Client: The target is the archaeal UPF0201 protein AOA66_0371: MDEVDVHVEVEVNPTEDPEKVRKAVENIFGSVEFEVKTHGRGSLLIAKSKGIDGLTKLYNLLRRERIRDAARGVLFDGLEEKSTVFYLNKQVAYAGRISFSKPVAESPLGPIKVQIRCDNPRELIEWLAPKTT

The starting binder is a nanobody, numbered sequentially: QVQLVESGGGLVQPGGSLRLSCAASRSITDDILVGWYRQAPGKERESVASHLLDFLISYADSVKGRFTISRDNAKNTVYLQMNSLKPEDTAVYYCTTKDFGTGERSWGQGTQVTVSS

A model of the two together, with the target as the first chain:
């Protein structure tokens, strides 16, 4: 494989504009195809991309925002055998920036859940968020 | 911009081998993604192999165990060693680079590989 696979899930609450939620995802991951599923009283947006190219914006955002050390900790905390999982604040992402969130965010709108799958996720983390010292 | 020139394509019988070369116009540092894509007639271009930072190396399932991507920094060249070739490997093969810092992707003109009896 192993191509890098990016899987993104985010709730669209009944009070939210779906287009703004899509924009939040696109600000971090670029142009992606969305699938929409009914979920509770709202919907769930699912986005997928294949290949390391789908990480271009994330790679550059981590450097521009000078948050690679914080991201490194989050990415290693989310590490699984063939993936890493982390969560982003939806409103901050809509503004085109990165703020890491807990799986059950304090924000009433819920987080953007991101899973990056690859054969060597530890090495992927070293590429995305190397130590800055 | 990096200019990329592929060579080494040709006609080969099933089970044969070819080595594709990709000469880059500038030095390609280890933090530049290098890769090979291919496109068969009537199909979309697909990733074949990629190489980043000596440890992020991936292959399409259809070529694993048969193809090997490598690079020679002294010659500023990227290679694709293709063994045990099958008719299904017939395609135009493209060398590519990606600079994640600038977002720029460069492509070569392609080299034809034909696997036929």
């Amino acid at each position: 494989m192993d191509e890098v696979d990016v899987h993104v899930e985010v709730e669209v609450n009944p009070t939210e504009d779906p287009e703004k939620v899509r924009k939040a995802v696109e600000n971090i991951f670029g142009s992606v195809e969305f699938e929409v599923k009914t979920h509770g009283r709202g919907s769930l947006l699912i986005a997928k991309s294949k290949g390391i190219d789908g990480l271009t914006k994330l790679y550059n955002l981590l450097r521009r925002e000078r948050i690679r050390d914080a991201a490194r900790g989050v990415l290693f905390d989310g590490l699984e055998e063939k993936s890493t999982v982390f969560y982003l604040n939806k409103q901050v992402a809509y503004a085109g920036r990165i703020s890491f969130s807990k799986p059950v965010a304090e924000s009433p709108l819920g987080p953007i859940k991101v899973q990056i799958r690859c054969d060597n996720p530890r090495e992927l983390i070293e590429w995305l968020a190397p130590k800055t010292t | 911009q990096v200019q990329l020139v592929e060579s080494g394509g040709g006609l080969v019988q099933p089970g044969g081998s070819l080595r594709l070369s990709c000469a880059a116009s500038r030095s390609i540092t280890d933090d530049i993604l290098v890769g090979w894509y291919r496109q068969a007639p009537g199909k979309e271009r697909e990733s074949v192999a990629s190489h980043l930072l000596d440890f992020l190396i991936s292959y399409a399932d259809s070529v694993k165990g048969r193809f090997t991507i490598s690079r020679d920094n002294a010659k500023n060249t990227v290679y694709l060693q293709m063994n045990s070739l099958k008719p299904e490997d017939t395609a135009v093969y493209y060398c590519t680079t990606k600079d994640f810092g600038t977002g720029e992707r460069s492509w070569g003109q392609g080299t034809q590989v034909t696997v036929s009896s």

Consultant: All structures and outcomes here come from computational predictions of the binding interface, not from measurements.

Client: As a first step, can the L33V+F55M+F100L variant out-bind the starting design?

Consultant: No, it is predicted to fall short. In the parent, L33 in CDR1 rests on target I52, F55 in CDR2 on target E123, and F100 in CDR3 on target I52, T56, Y59 and W127. The variant cannot be placed reliably; smaller side chains may leave gaps.

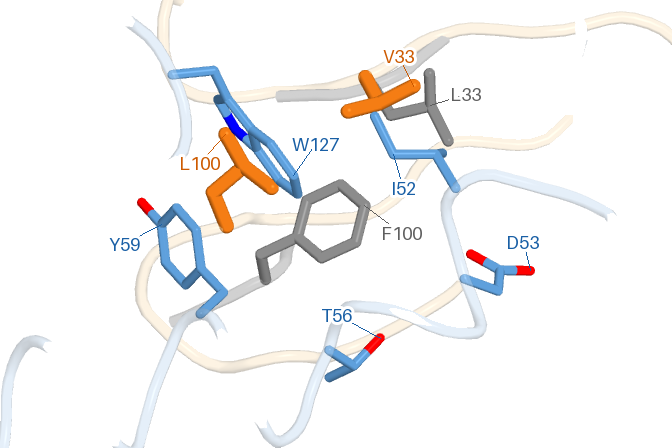
F100L and L33V overlaid on the parent's pose near target I52, T56 and W127, with old side chains gray, new ones orange and target residues blue. Dashes in these pictures mark polar contacts in a single prediction; some don't hold up in repeat predictions, and the text doesn't count them.

Client: Is F55D+Y59G+R105Y expected to keep, gain or lose binding?

Consultant: Likely to lose it. Binder Y59 only grazes the target, but F55D puts an acid near target E123, and R105Y removes CDR3's R105 salt bridge to target D53. Either could hurt, though the new pose is uncertain.

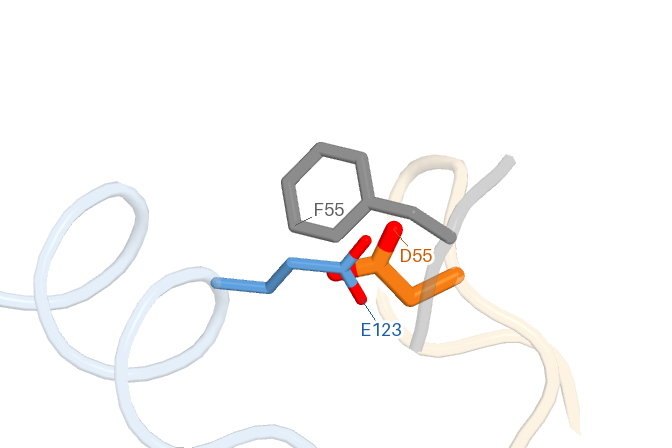
F55D overlaid on the parent's pose beside target E123.

Client: Does F55W+F100H+G101N improve complementarity at the interface?

Consultant: No, predicted binding worsens, with no dependable pose. The mutations enlarge the ring against target E123, make F100's ring polar, and add a side chain near target Y59 and N60. Their effects cannot be separated.

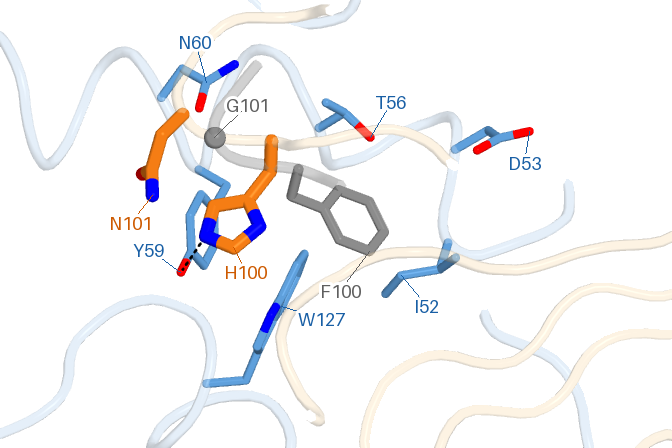
F100H and G101N with target I52, Y59, N60 and W127.

Client: Consider S58R. Does it raise, lower or preserve binding?

Consultant: Preserves it, in the prediction. S58 in CDR2 hydrogen-bonds to the backbone of target D2. Arginine might suit that acidic end of the target, but its placement is unresolved, so the tie is hard to interpret. The parent stays.

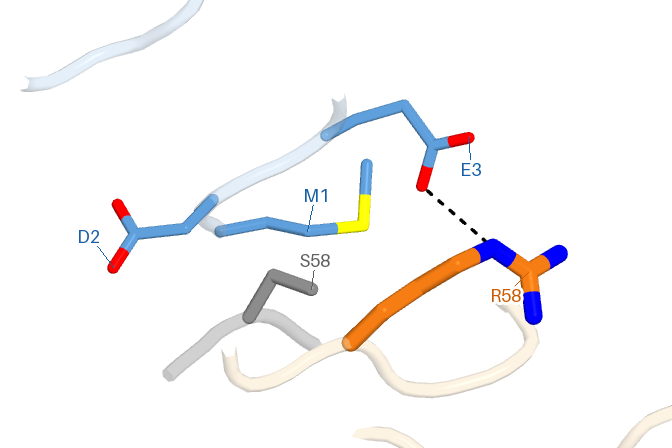
S58R beside target M1, D2 and E3.

Client: Imagine the parent with L52M+S58T+Y59R. How would its affinity compare?

Consultant: Higher predicted affinity, making this the new parent. In CDR2, M52 keeps leucine's contact with target W127 and adds target I52. T58 gives up the hydrogen bond to target D2 and brushes target M1 and E3, while R59 hardly reaches target M1. Flexible methionine may fit the hydrophobic surface better, but no mutation is isolated.

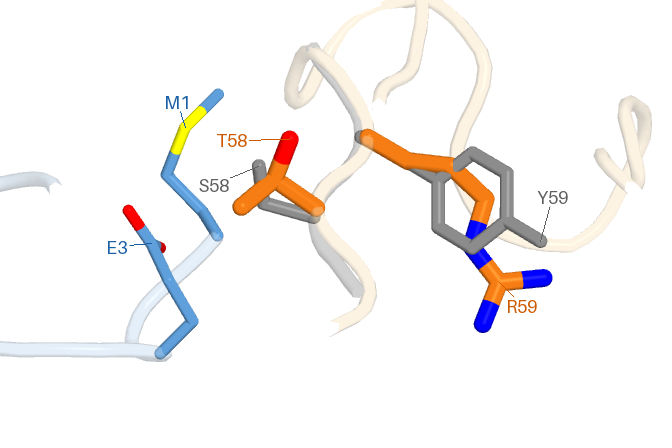
S58T and Y59R near target M1 and E3, with the old binder overlaid on the new pose.

Client: Does G101P push affinity up or down?

Consultant: Down, by prediction. G101 only skims target Y59 and N60, but it follows F100, whose backbone hydrogen-bonds to target N60. Proline may restrict a turn that CDR3 needs, although no trustworthy pose confirms that.

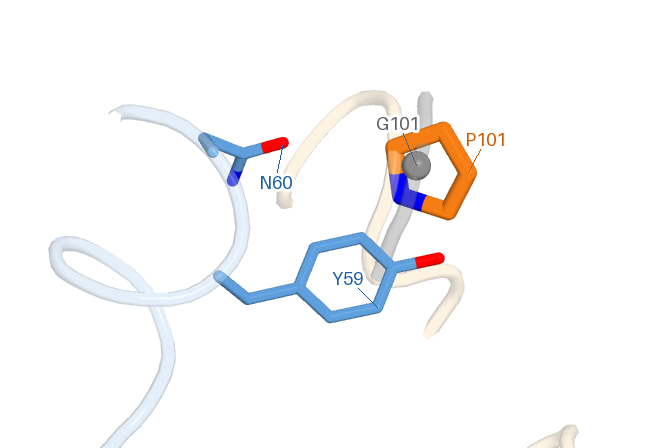
G101P beside target Y59 and N60.

Client: Can T58D+K98R+F100Y out-bind the parent?

Consultant: No, it is predicted to fall far short. The parent's K98 in CDR3 makes a salt bridge with target D53 and a hydrogen bond to target T56. Arginine changes that geometry, Y100 brings a hydroxyl into close packing, and D58 adds an acid near target E3. Any might contribute; the binding mode is unclear.

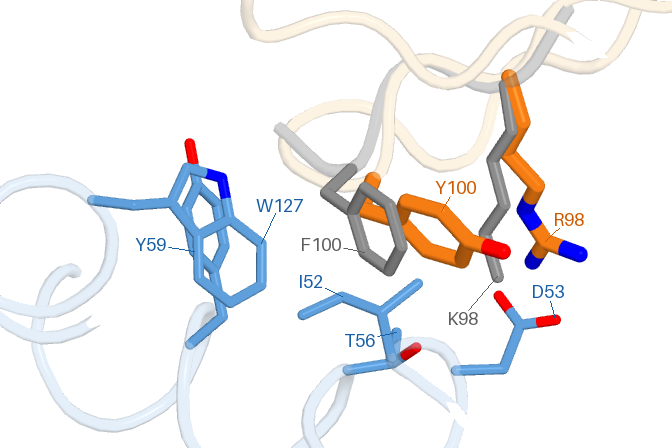
F100Y and K98R overlaid on the parent's pose near target D53, T56 and W127.

Client: Should F55L keep, gain or lose binding?

Consultant: Likely to lose it. F55 now lies against target C118, D119, N120 and E123. The variant has no convincing pose, but leucine is also hydrophobic, so phenylalanine's size and flat shape probably matter.

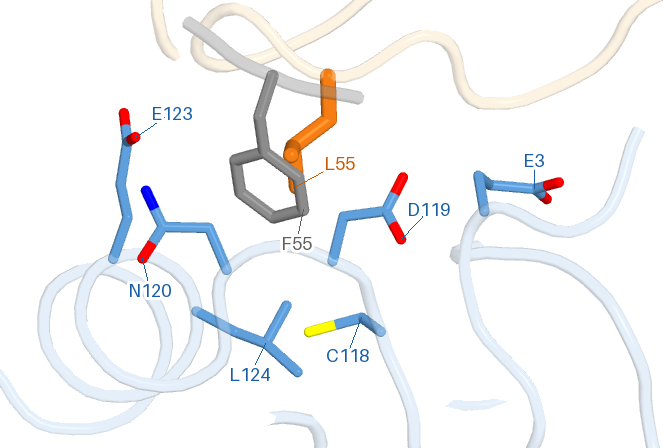
F55L overlaid on the parent's pose near target C118, D119, N120 and E123.

Client: Does L53G+F100S+R105D improve the fit?

Consultant: No, predicted binding worsens sharply, and the model finds no firm placement. The mutations remove the CDR2 leucine touching target E123 and W127, strip away F100's ring, and turn the salt-bridge partner of target D53 into a potentially repelling acid.

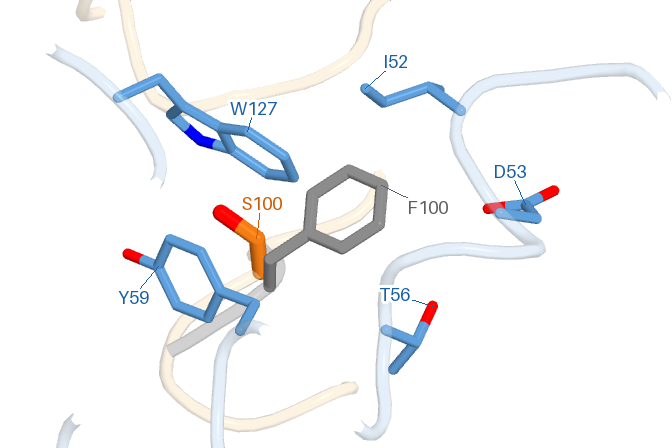
F100S overlaid on the parent's pose near target I52, Y59 and W127.

Client: Consider L53N. Does it raise, lower or preserve binding?

Consultant: It is predicted to preserve it. Asparagine leaves target E123 and only brushes target W127, and binder F100 loses target D53. However, binder D31 gains a hydrogen bond to target Y59, binder L33 reaches target D53, and binder L56 meets target L124. These shifts may compensate. The parent keeps L53.

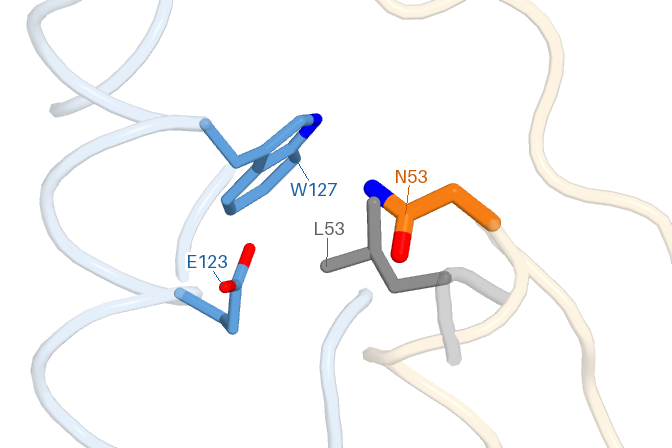
L53N beside target E123 and W127.

Client: How would affinity compare with L53K+F55H+F100Y?

Consultant: Much lower predicted affinity, without a credible pose. Lysine might have paired with target E123, but both interface phenylalanines become more polar at once. F100Y also appears in an earlier steep loss, though never alone.

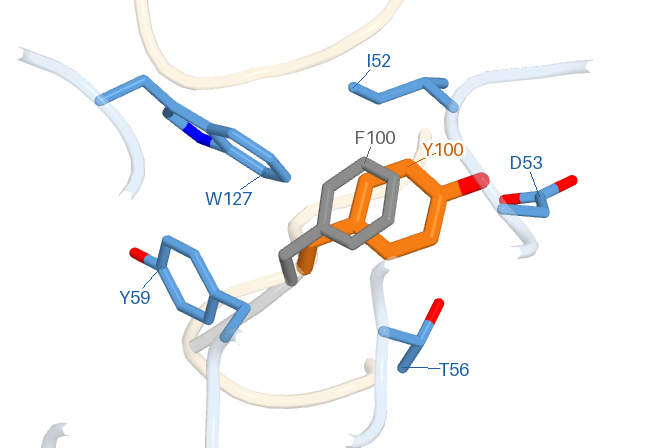
F100Y overlaid on the parent's pose near target I52, Y59 and W127.

Client: Does L56Y move affinity up or down?

Consultant: Far up in the prediction, and it becomes the parent. L56 in CDR2 touches target E3, V4 and I52. Tyrosine still covers V4 and I52 while hydrogen-bonding to E3 and the I52 backbone. Binder F55 also gains target L124 and W127, and binder K98 settles against target T56. A ring with a polar tip seems well matched to this mixed surface.

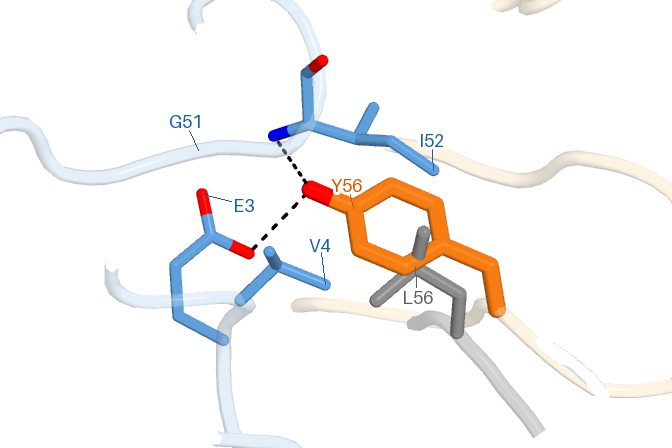
L56Y among target E3, V4, G51 and I52.

Client: Can I57T out-bind this parent?

Consultant: No, it is predicted to fall short. I57 in CDR2 rests on target M1; with threonine, that contact gives way to a hydrogen bond between its backbone and that of target D2. An exposed bond, competing with water, may not repay the lost hydrophobic contact.

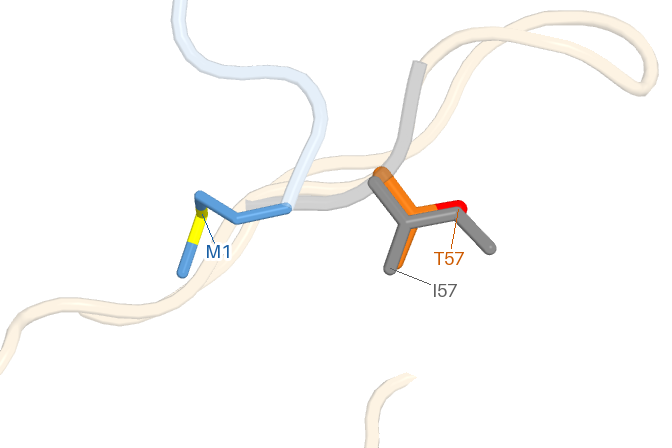
I57T beside target M1.

Client: Is R59Y+F100N+G101E expected to keep, gain or lose binding?

Consultant: Likely to lose a great deal. R59Y restores the original residue at a marginal contact, while the others replace F100's ring with a small amide and put a charge next door. I suspect the CDR3 changes, but no reliable pose supports that.

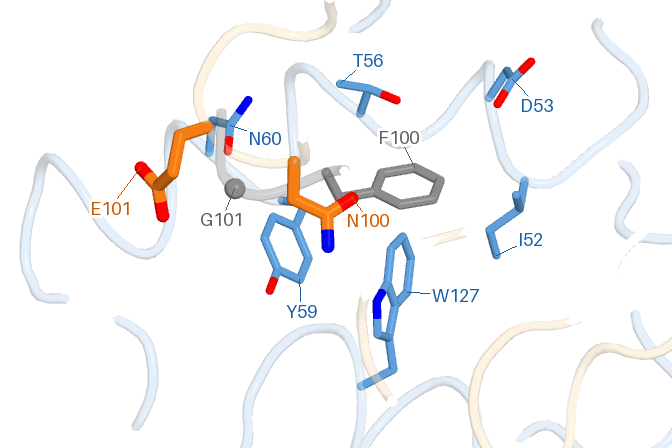
F100N and G101E with target I52, Y59, N60 and W127.

Client: Does F100S alone improve complementarity?

Consultant: No, predicted binding worsens greatly, and the pose becomes uncertain. F100 spans target I52, D53, T56, Y59 and W127, which serine is too small to cover. This single mutation supports the ring as an anchor, and could account for much of the earlier loss involving F100S.

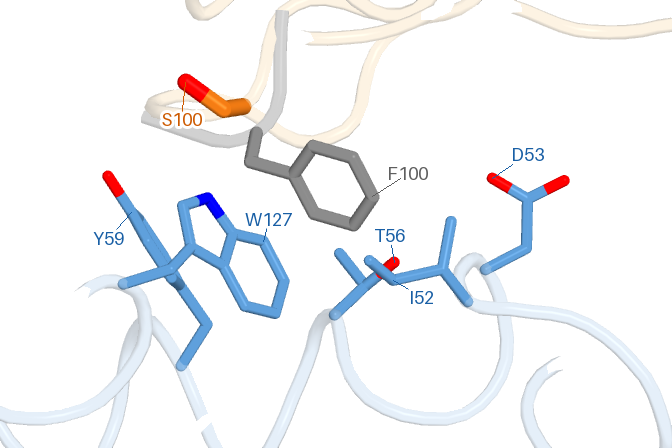
F100S overlaid on the parent's pose near target I52, D53, T56, Y59 and W127.

Client: Consider Y56R. Does it raise, lower or preserve binding?

Consultant: Lowers it steeply, by prediction, leaving no well-defined pose. Arginine could in principle pair with target E3, but its charge probably sits poorly against target V4 and I52, which both leucine and tyrosine cover.

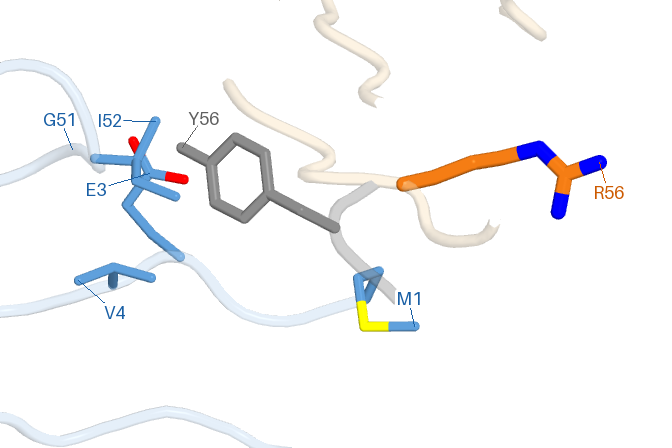
Y56R overlaid on the parent's pose near target E3, V4 and I52.

Client: Imagine the parent differing only by K98Y. How would its affinity compare?

Consultant: Higher predicted affinity, so it is carried forward. Tyrosine gives up lysine's salt bridge and lies against target D53 instead, while still touching and hydrogen-bonding to target T56. Binder Y56 also gains packing against target E3. Broader contact may outweigh the lost charge pair, especially as binder R105 still pairs with target D53.

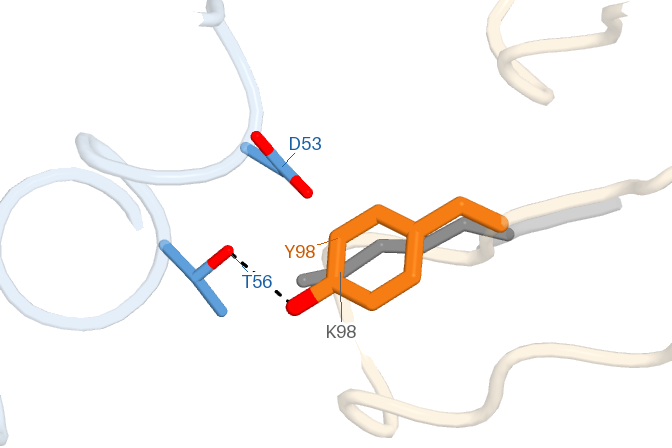
K98Y beside target D53 and T56.

Client: Which design is best overall?

Consultant: The one carrying L52M+L56Y+S58T+Y59R+K98Y, with a confidently modelled interface and far better predicted binding than the start: QVQLVESGGGLVQPGGSLRLSCAASRSITDDILVGWYRQAPGKERESVASHMLDFYITRADSVKGRFTISRDNAKNTVYLQMNSLKPEDTAVYYCTTYDFGTGERSWGQGTQVTVSS

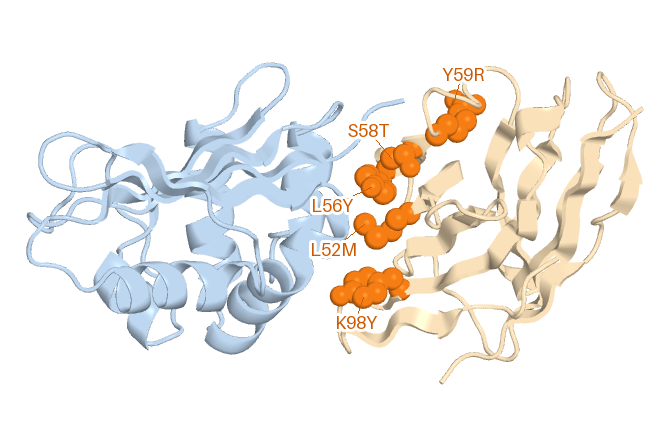
The final complex, with the target pale blue, the binder pale orange and side chains that differ from the start as orange spheres.

Client: What does this target want from a binder?

Consultant: The predictions favor aromatic coverage of the surface around target I52 and W127. Binder F100 spans those residues and reaches target T56 and Y59, while binder F55 extends the contact to target E123 and L124. Binder L33 and M52 add hydrophobic support, though neither is tested alone.

Where packing and hydrogen bonding are both available, they favor tyrosine: binder Y56 against target E3, V4 and I52, and binder Y98 against target D53 and T56. Binder R105 supplies a salt bridge to target D53, although its own contribution is not isolated. Binder positions 53 and 58 appear more tolerant, the latter with less certainty.

They argue against shrinking F55 or F100, or placing arginine at binder position 56, threonine at 57 or proline at 101. Every variant that replaces either phenylalanine fares worse, though most carry other mutations too. Despite the acidic residues at this site, well-fitted rings appear to count for more than added positive charge.